# Shaping a minibinder against a bacterial carbonic anhydrase/acetyltransferase-like protein

A tryptophan on a helix, with its broad ring and hydrogen-bonding nitrogen, is the landmark of this binding site. It belongs to the target, a bacterial carbonic anhydrase/acetyltransferase-like protein of the isoleucine patch superfamily. The binder is a helical miniprotein of 94 residues.

Target sequence: MPMFAFEGKRPSVHPEAWIAPTATLVGDVVVEKGASIWYGVVVRADFGRIVIRQGANVQDNSVLHVNDGVCEVGANATVGHSCIVHDCTVGEQALIGNAATILDKAAVGARTLVAAGATVTPGTEVPSEVVAMGSPAKKFVPLTDSARGWVDHNAAIYQELARRHAEGVEEIAEPDRPE

Starting binder: HFTDEEMKALAEFHLSGTKIMLQIMRNRNDESVKQIIAFVEEVKAELQSLSPEEILERAREILEALEEAYEEIGDPYLEELVKFVKDFIKDFEN

Predicted complex (target, then binder):
């Protein structure tokens, strides 16, 4: 798994975190206990710091970058597939939907669901416990009962799936060939 | 209320989470569970072309299958999924 020091700053990965073999971590990146970084994710901290808090999951092909401060993914938060998380804060247990973009100095409140494909523009403060929608994200409604179900359960689902990947994934030289 | 596109984005969340829970549960190899996974994948593939009423119809079909599987198997993940899909239907009908 490609991990890189940049100008003397190194990734710090807890032994109980899981990093997919194809994820890339560069610079001052902290990955806490029980967190998971999935296939093709890039986490790059040139002049700032990126923290992935305990039990959080950052899913396939997402990109995290920071300017010169701190970019944080809160405990038990989910960053879906192909997201951009750039110089911002994602609250505890927040769910960032697939292909969403969170930009500089934005803050996503705890237990908030950002809908798939939404854009949280720079400086936007999304309240806690809402569904945030749109590009730009301007519609914030209280969590629906169904969204609350996923907010309550998604981290545990991905923690279990990460455990199964950590134990069961292996690199192969050749695929099976169908007849 | 939600627009068609907002409903689709939320439905995509539901379908993805449902599939993963079915795939990681203890009884994931049971034929009834495998059939539900396959149907969820079909609904995901067509989601962008479905009307709101068609999405609710698919949700009701998924719910019925989950309830039948839960009666047979009793897995806690199936119990939670029944709750999640019931809540989805309630959130979007009328």
């Amino acid at each position: 798994m490609p991990m890189f020091a940049f100008e003397g700053k190194r990734p710090s990965v807890h032994p109980e975190a899981w990093i997919a073999p194809t994820a890339t971590l560069v610079g001052d990146v902290v990955v806490e206990k029980g967190a998971s970084i999935w296939y093709g994710v890039v986490v790059r901290a040139d002049f700032g710091r990126i923290v992935i808090r305990q039990g959080a999951n950052v899913q396939d092909n997402s990109v995290l970058h920071v300017n010169d401060g701190v970019c944080e993914v809160g405990a038990n938060a989910t960053v879906g597939h192909s997201c951009i998380v750039h110089d911002c804060t994602v609250g505890e247990q927040a769910l960032i939907g697939n292909a969403a973009t969170i930009l500089d100095k934005a803050a996503v409140g705890a237990r908030t669901l950002v809908a798939a494909g939404a854009t949280v523009t720079p400086g936007t403060e999304v309240p806690s416990e809402v569904v945030a929608m749109g590009s730009p994200a301007k519609k914030f409604v209280p969590l629906t009962d169904s969204a609350r179900g996923w907010v309550d359960h998604n981290a545990a689902i991905y923690q279990e799936l990460a455990r199964r990947h950590a134990e069961g994934v292996e690199e192969i030289a050749e695929p099976d060939r169908p007849e | 209320h939600f627009t068609d596109e907002e409903m689709k984005a939320l439905a995509e969340f539901h379908l993805s989470g449902t599939k993963i829970m079915l795939q990681i549960m203890r009884n994931r190899n049971d034929e009834s569970v495998k059939q539900i996974i396959a149907f969820v994948e079909e609904v995901k593939a067509e989601l962008q072309s479905l009307s709101p009423e068609e999405i609710l119809e698919r949700a009701r079909e998924i719910l019925e299958a989950l309830e039948e599987a839960y009666e047979e198997i009793g897995d806690p993940y199936l119990e939670e999924l029944v709750k999640f899909v019931k809540d989805f239907i309630k959130d979007f009908e009328n």

All structures and binding effects here come from computer modelling, and none is measured.

The binder's first helix crosses that tryptophan, target W150, running from target M133 and K139 on a strand to target I157 and R164 on a helix. The binder's fourth helix lies along target T144 to H153. Each mutant is made from, and compared with, the reference: the best design so far.

## A9->Y + F13->P

Problem: What happens when the first helix gains a tyrosine and trades a phenylalanine for proline?

Solution: The mutant is a poorer predicted binder, and the reference stays. Binder F13 rests against target L95, G97 and L113, whereas proline finds no lasting contact. Position 9 only grazes target A116 either way. Lost hydrophobic cover and proline's tendency to disrupt helices are likely causes, though neither swap is tested alone.

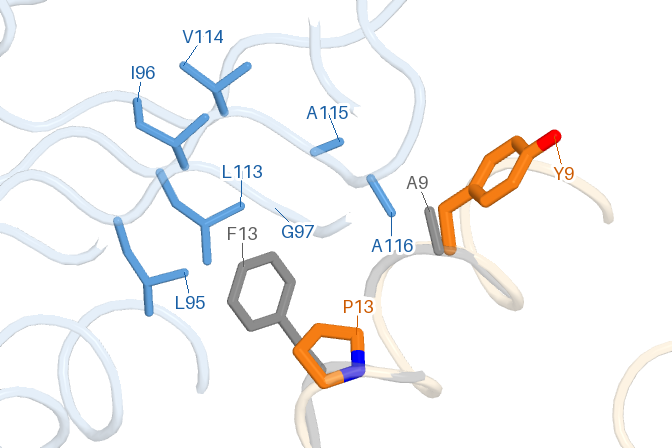
F13->P + A9->Y near target L95, G97, L113 and A116, with old side chains gray, new ones orange and target residues blue. These views use one predicted model apiece and draw its polar contacts as dashes; the text follows the consensus of the predictions, so the two can differ.

## I20->L + I24->L

Problem: Does it matter where two hydrophobic side chains on the first helix branch?

Solution: It does: this is a better predicted binder and becomes the reference. Binder position 20 keeps target I157 and Y158 and adds L161. Position 24 shifts from target I157 and E160 to L161 and R164, retaining its backbone hydrogen bond to R164. Leucine branches farther from the backbone, which may help the pair reach the nonpolar surface of L161.

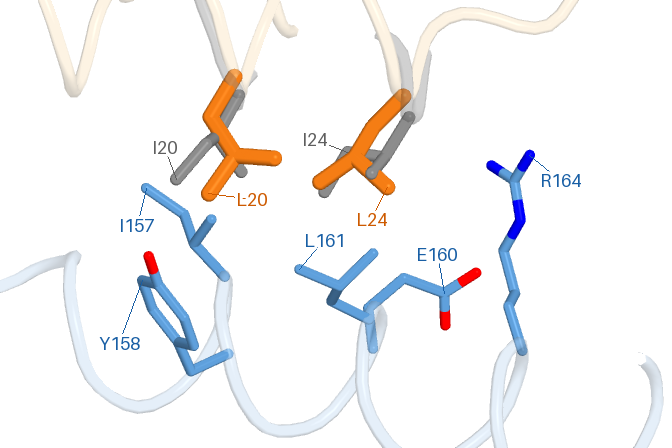
I20->L + I24->L beside target I157, Y158, E160, L161 and R164.

## T18->I

Problem: How does isoleucine compare with a small polar residue in the first helix?

Solution: Predicted binding is about the same, so the swap is dropped. Both side chains only brush target W150, leaving little apparent use for extra hydrophobic surface. Elsewhere, binder E80 meets target H153, and binder L24 loses its backbone hydrogen bond.

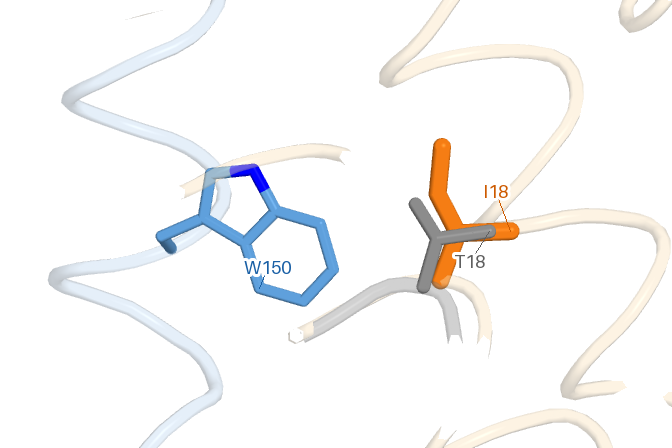
T18->I next to target W150.

## K19->I

Problem: What follows from removing a positive charge on the first helix?

Solution: The mutant is neither a better nor a poorer predicted binder, and K19 stays. Neither residue engages the target steadily, which probably explains the indifference. Binder E80 again settles against target H153 without evident benefit.

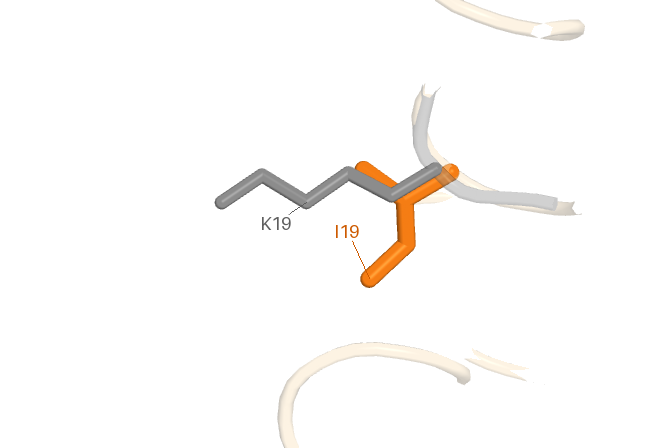
K19->I, with no target residue near enough to draw.

## F13->Y + L20->W

Problem: How does the interface respond to enlarging two of the first helix's contact residues?

Solution: A far poorer predicted binder results, and both swaps are discarded. Binder Y13 touches target L95 and W150, as F13 does in the current reference. Binder W20 keeps target I157, Y158 and L161, but nearby binder L24 no longer leans on target R164. The tryptophan may crowd its neighbour, or the tyrosine hydroxyl may suit its nonpolar surroundings badly.

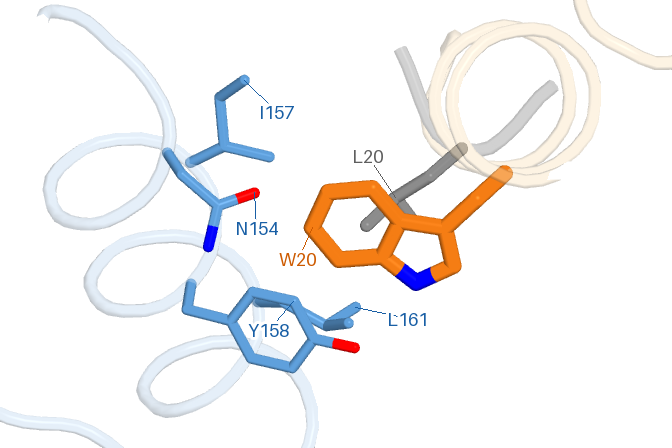
L20->W among target N154, I157, Y158 and L161.

## F2->M + F84->Y

Problem: What comes of replacing phenylalanines in the opening loop and the fourth helix?

Solution: This pair makes a poorer predicted binder and is set aside. Binder F2 spans target M133, V141 and T144, while methionine reaches only M133. Binder Y84 keeps target G149, W150 and H153 and adds a hydrogen bond to H153. Either swap could be responsible, since a hydroxyl must give up water to form such a bond.

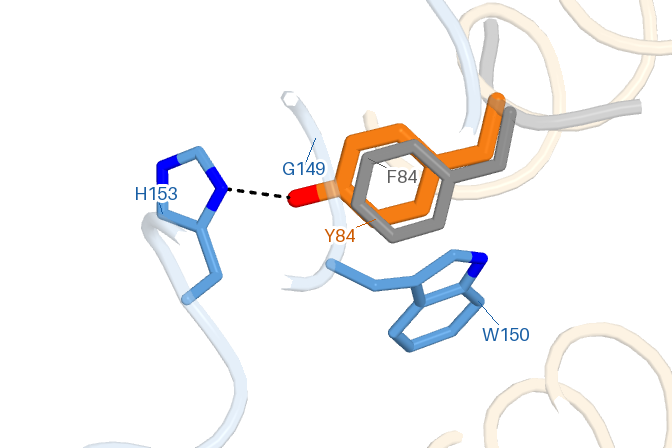
F84->Y against target G149, W150 and H153.

## L24->W + E80->N

Problem: What do a large ring on the first helix and a neutral amide on the fourth do together?

Solution: They give a much poorer predicted binder, so the reference holds. Binder W24 retains target L161 and the backbone hydrogen bond, but lies against target I157 instead of R164. Position 80 skims target H153 before and after. The altered packing suggests that tryptophan fits badly, although E80->N may contribute.

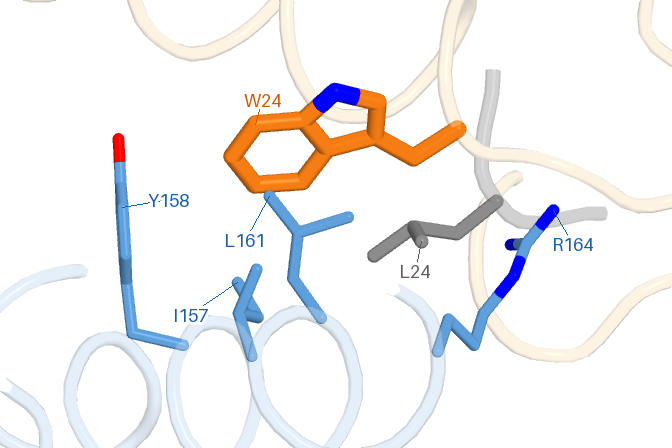
L24->W near target I157, Y158, L161 and R164.

## E6->Q + E12->Y

Problem: What is the effect of neutralizing two glutamates on the first helix?

Solution: The mutant is a poorer predicted binder and is not kept. Binder position 6 stays against target M133, but its salt bridge to target K139 becomes a hydrogen bond. Position 12 loses its faint contact with target N98, and binder L24 slips off target R164. Weaker charge attraction is one possible cause among these changes.

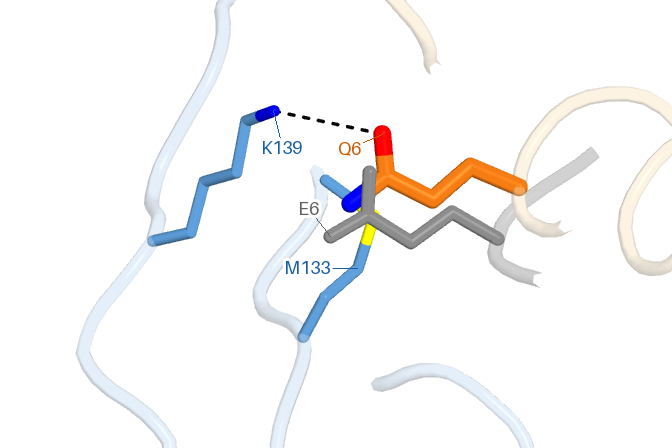
E6->Q beside target M133 and K139.

## D91->Y

Problem: How does tyrosine fare in place of an aspartate late in the fourth helix?

Solution: This single swap yields a far poorer predicted binder, and D91 stays. The aspartate hydrogen-bonds to target T144 and S146 and to the backbone of D145 and S146, despite D145's matching charge. Tyrosine cannot be placed reliably, so its contacts are uncertain. A compact carboxylate probably suits this cluster of donors in a way a bulky ring cannot.

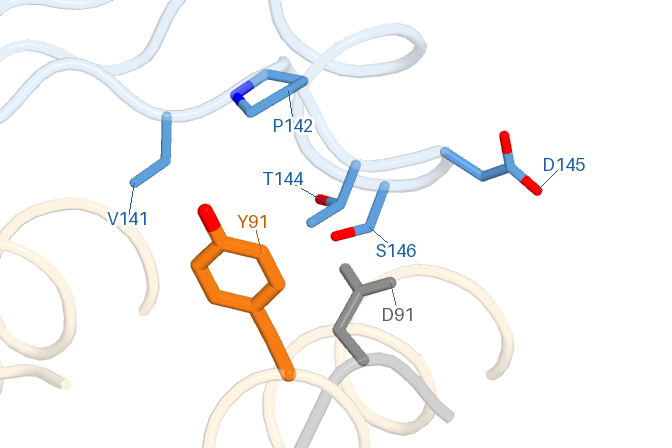
D91->Y near target T144, D145 and S146.

## F2->H

Problem: What does a smaller, more polar ring do in the opening loop?

Solution: The mutant is a comparable predicted binder, leaving the reference unchanged. Histidine gives up target M133 and V141 and only grazes T144, while binder H1 and E6 lose their links to target K139. New contacts may compensate: binder E5, E6 and L10 meet target M133, V141 and A147, respectively.

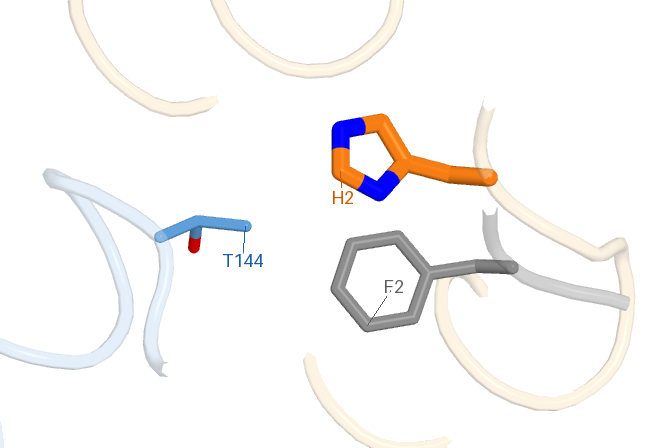
F2->H near target T144, with the old binder overlaid on the new pose.

## Y77->F + F88->M

Problem: What happens when two fourth-helix aromatics at the interface's edge change?

Solution: The outcome is a far poorer predicted binder, and neither swap survives. Binder position 77 loses a glancing contact with target E160, while 88 still just brushes target S146. These local contacts explain little. Binder F2 also loses target V141, and binder L24 and D91 lose backbone hydrogen bonding, perhaps because the binder's helices settle differently.

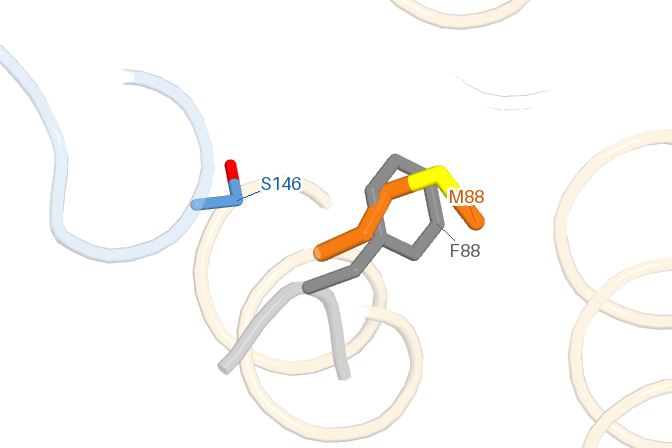
F88->M next to target S146.

## L24->Y

Problem: How does tyrosine alone compare with leucine at this first-helix position?

Solution: It makes a much poorer predicted binder, so L24 remains. Tyrosine lies against target E160, abandoning L161, R164 and the backbone hydrogen bond. Binder L20 loses target L161 too. The ring apparently disturbs the fit that the two leucines share.

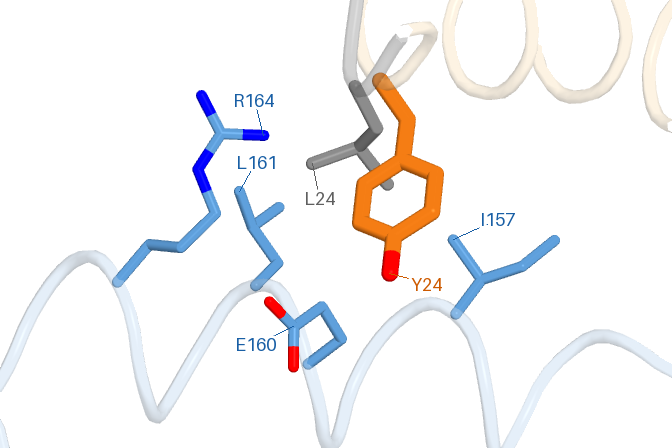
L24->Y among target I157, E160, L161 and R164.

## H1->D + L24->R

Problem: What follows from an acid at the binder's tip and a base on its first helix?

Solution: The mutant, a far poorer predicted binder, is rejected. Binder position 1 keeps its backbone hydrogen bond to target K139. Binder R24 leaves target L161 for I157 and E160 and brings positive charge near target R164, while binder D91 loses its bond to the target D145 backbone. Repulsion and lost hydrophobic fit are plausible causes, though the arginine is not tested alone.

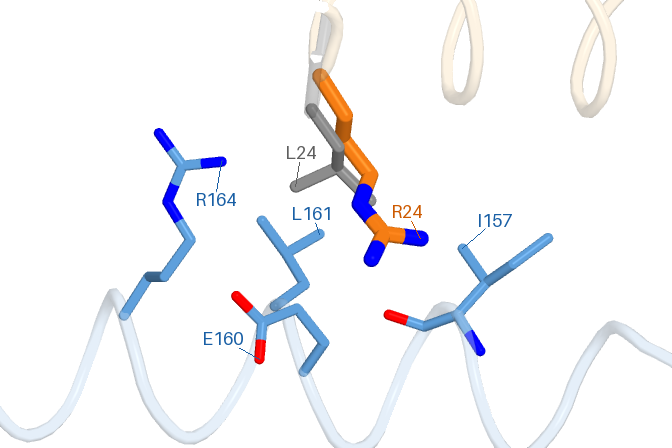
L24->R beside target I157, E160, L161 and R164.

## E6->R + D87->S

Problem: What comes of reversing a charge on the first helix and removing one on the fourth?

Solution: Predicted binding hardly moves, and the reference stands. Binder R6 leaves target K139, stretches over V131, M133, V141 and T144, and hydrogen-bonds to the P142 backbone. Binder E5 takes over the salt bridge, while H1 and F2 lose contacts. Binder S87 avoids the like-charge pairing with target D145 and bonds to the S146 backbone. Gains and losses may cancel.

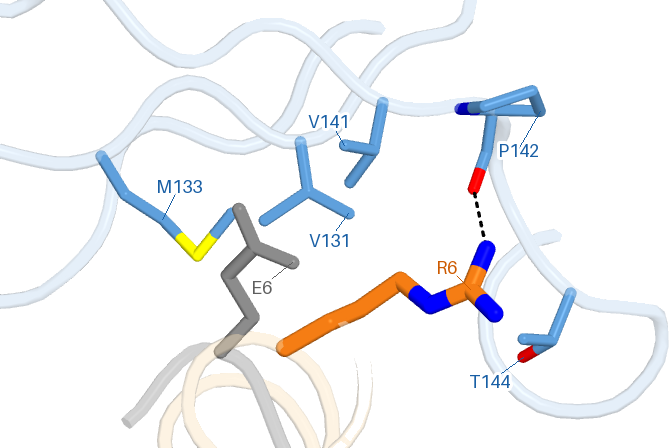
E6->R near target V131, M133, V141, P142 and T144, with the old binder overlaid on the new pose.

## H1->S + F84->I

Problem: How do smaller side chains at the tip and on the fourth helix perform?

Solution: Together they make a better predicted binder, the new reference. Binder S1 preserves the backbone hydrogen bond to target K139. Binder I84 keeps target G149 and W150 but releases H153, which binder E80 now contacts. Binder D91 loses its hydrogen bond to target T144. Isoleucine may fit more comfortably beside W150, but the credit cannot be divided.

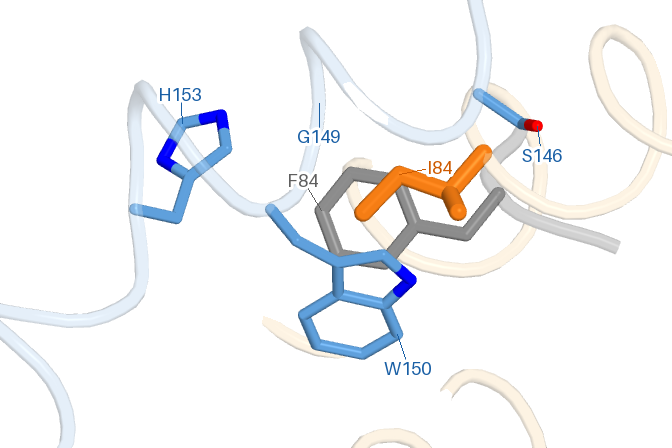
F84->I near target S146, G149, W150 and H153.

## F2->V + R28->W

Problem: What happens when one binder loop loses a ring and another gains one?

Solution: A far poorer predicted binder emerges and is discarded. Valine loses F2's hold on target M133, V141 and T144, and binder S1 and E6 detach from target K139. Binder W28 removes a positive charge near target R164 but finds no stable partner. Hydrogen bonds gained by binder H14 and D91 evidently fall short. Unlike with F2->H, no fresh strand contacts appear, which may explain the difference.

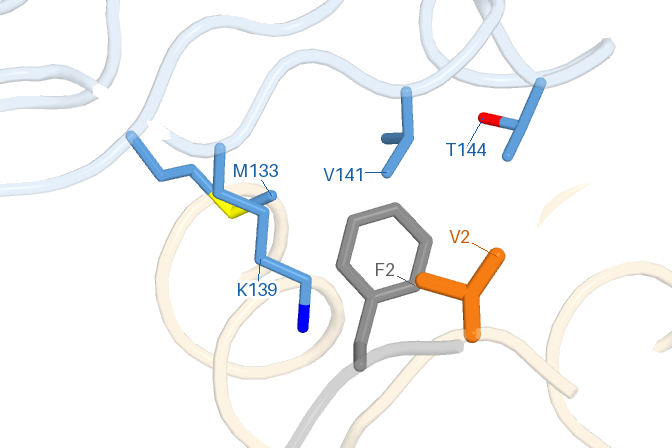
F2->V near target M133, K139, V141 and T144.

## E80->I

Problem: How does a hydrophobic residue compare with this fourth-helix glutamate?

Solution: Isoleucine gives a better predicted binder and joins the reference. Binder E80 both touches and hydrogen-bonds to target H153, while I80 simply rests against it. Nonpolar contact with the histidine ring seems worth more than a hydrogen bond from a charged group that must shed water.

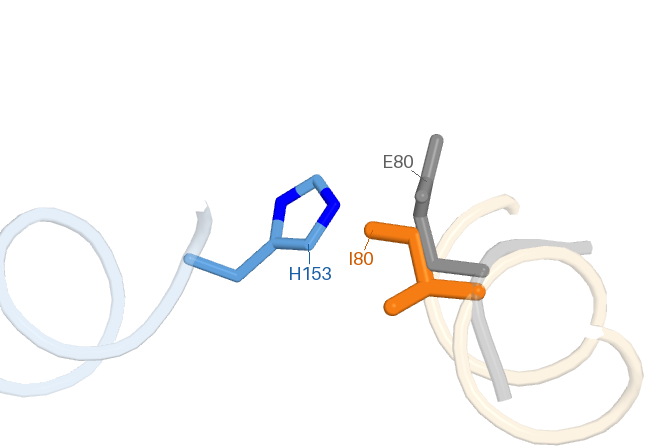
E80->I against target H153.

## A59->N + D87->A

Problem: What do an amide on the third helix and an alanine on the fourth bring?

Solution: The mutant is a better predicted binder, and both swaps are kept. Binder position 59 has no lasting target contact either way. Binder A87 still touches target D145 and S146, now without a like charge. Binder F88 settles against target S146, binder D91 regains its bond to target T144, and binder H14 trades its previous contacts for a hydrogen bond to target W150. Relieved repulsion is plausible but unproven, since D87->S brings no net gain alongside E6->R.

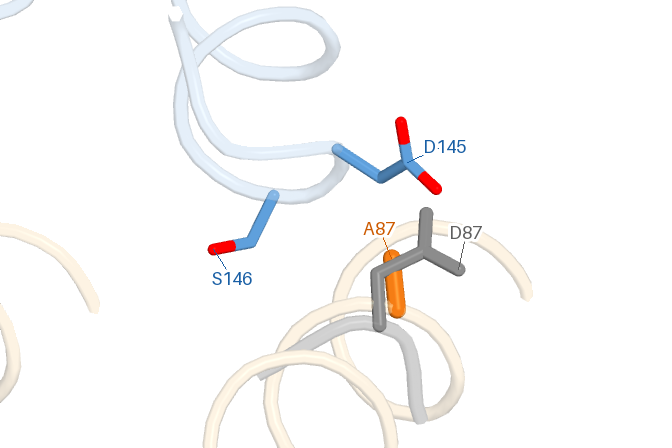
D87->A beside target D145 and S146.

## What this target wants from a binder

The best design carries H1->S + I20->L + I24->L + A59->N + E80->I + F84->I + D87->A and is a far better predicted binder than the start, with a confidently modelled interface.

Final binder: SFTDEEMKALAEFHLSGTKLMLQLMRNRNDESVKQIIAFVEEVKAELQSLSPEEILERNREILEALEEAYEEIGDPYLEILVKIVKAFIKDFEN

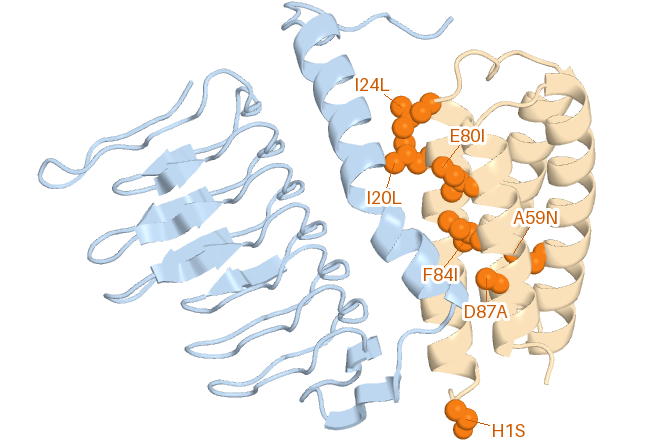
The final complex, with the target pale blue, the binder pale orange and side chains that differ from the start as orange spheres.

On the binder's first helix, the predictions favor leucines at 20 and 24 covering target I157, Y158, L161 and R164. Binder F13, H14 and M21 surround target W150. On the fourth helix, they favor isoleucines at 80 and 84 against target H153 and W150, a small uncharged residue at 87 beside target D145, and aspartate at 91 to hydrogen-bond with target T144 to S146. Binder F2 and E6 hold the target's strand around M133 and K139, where other arrangements seem tolerable if they replace the contacts they remove.

The predictions disfavor tyrosine at binder positions 24 and 91. With less certainty, because the swaps come in pairs, they also disfavor proline at 13, tryptophan at 20 or 24, arginine at 24, valine at 2, and changing Y77 and F88 together. Added hydrophobicity at 18 or 19, where the target is scarcely within reach, brings no predicted gain.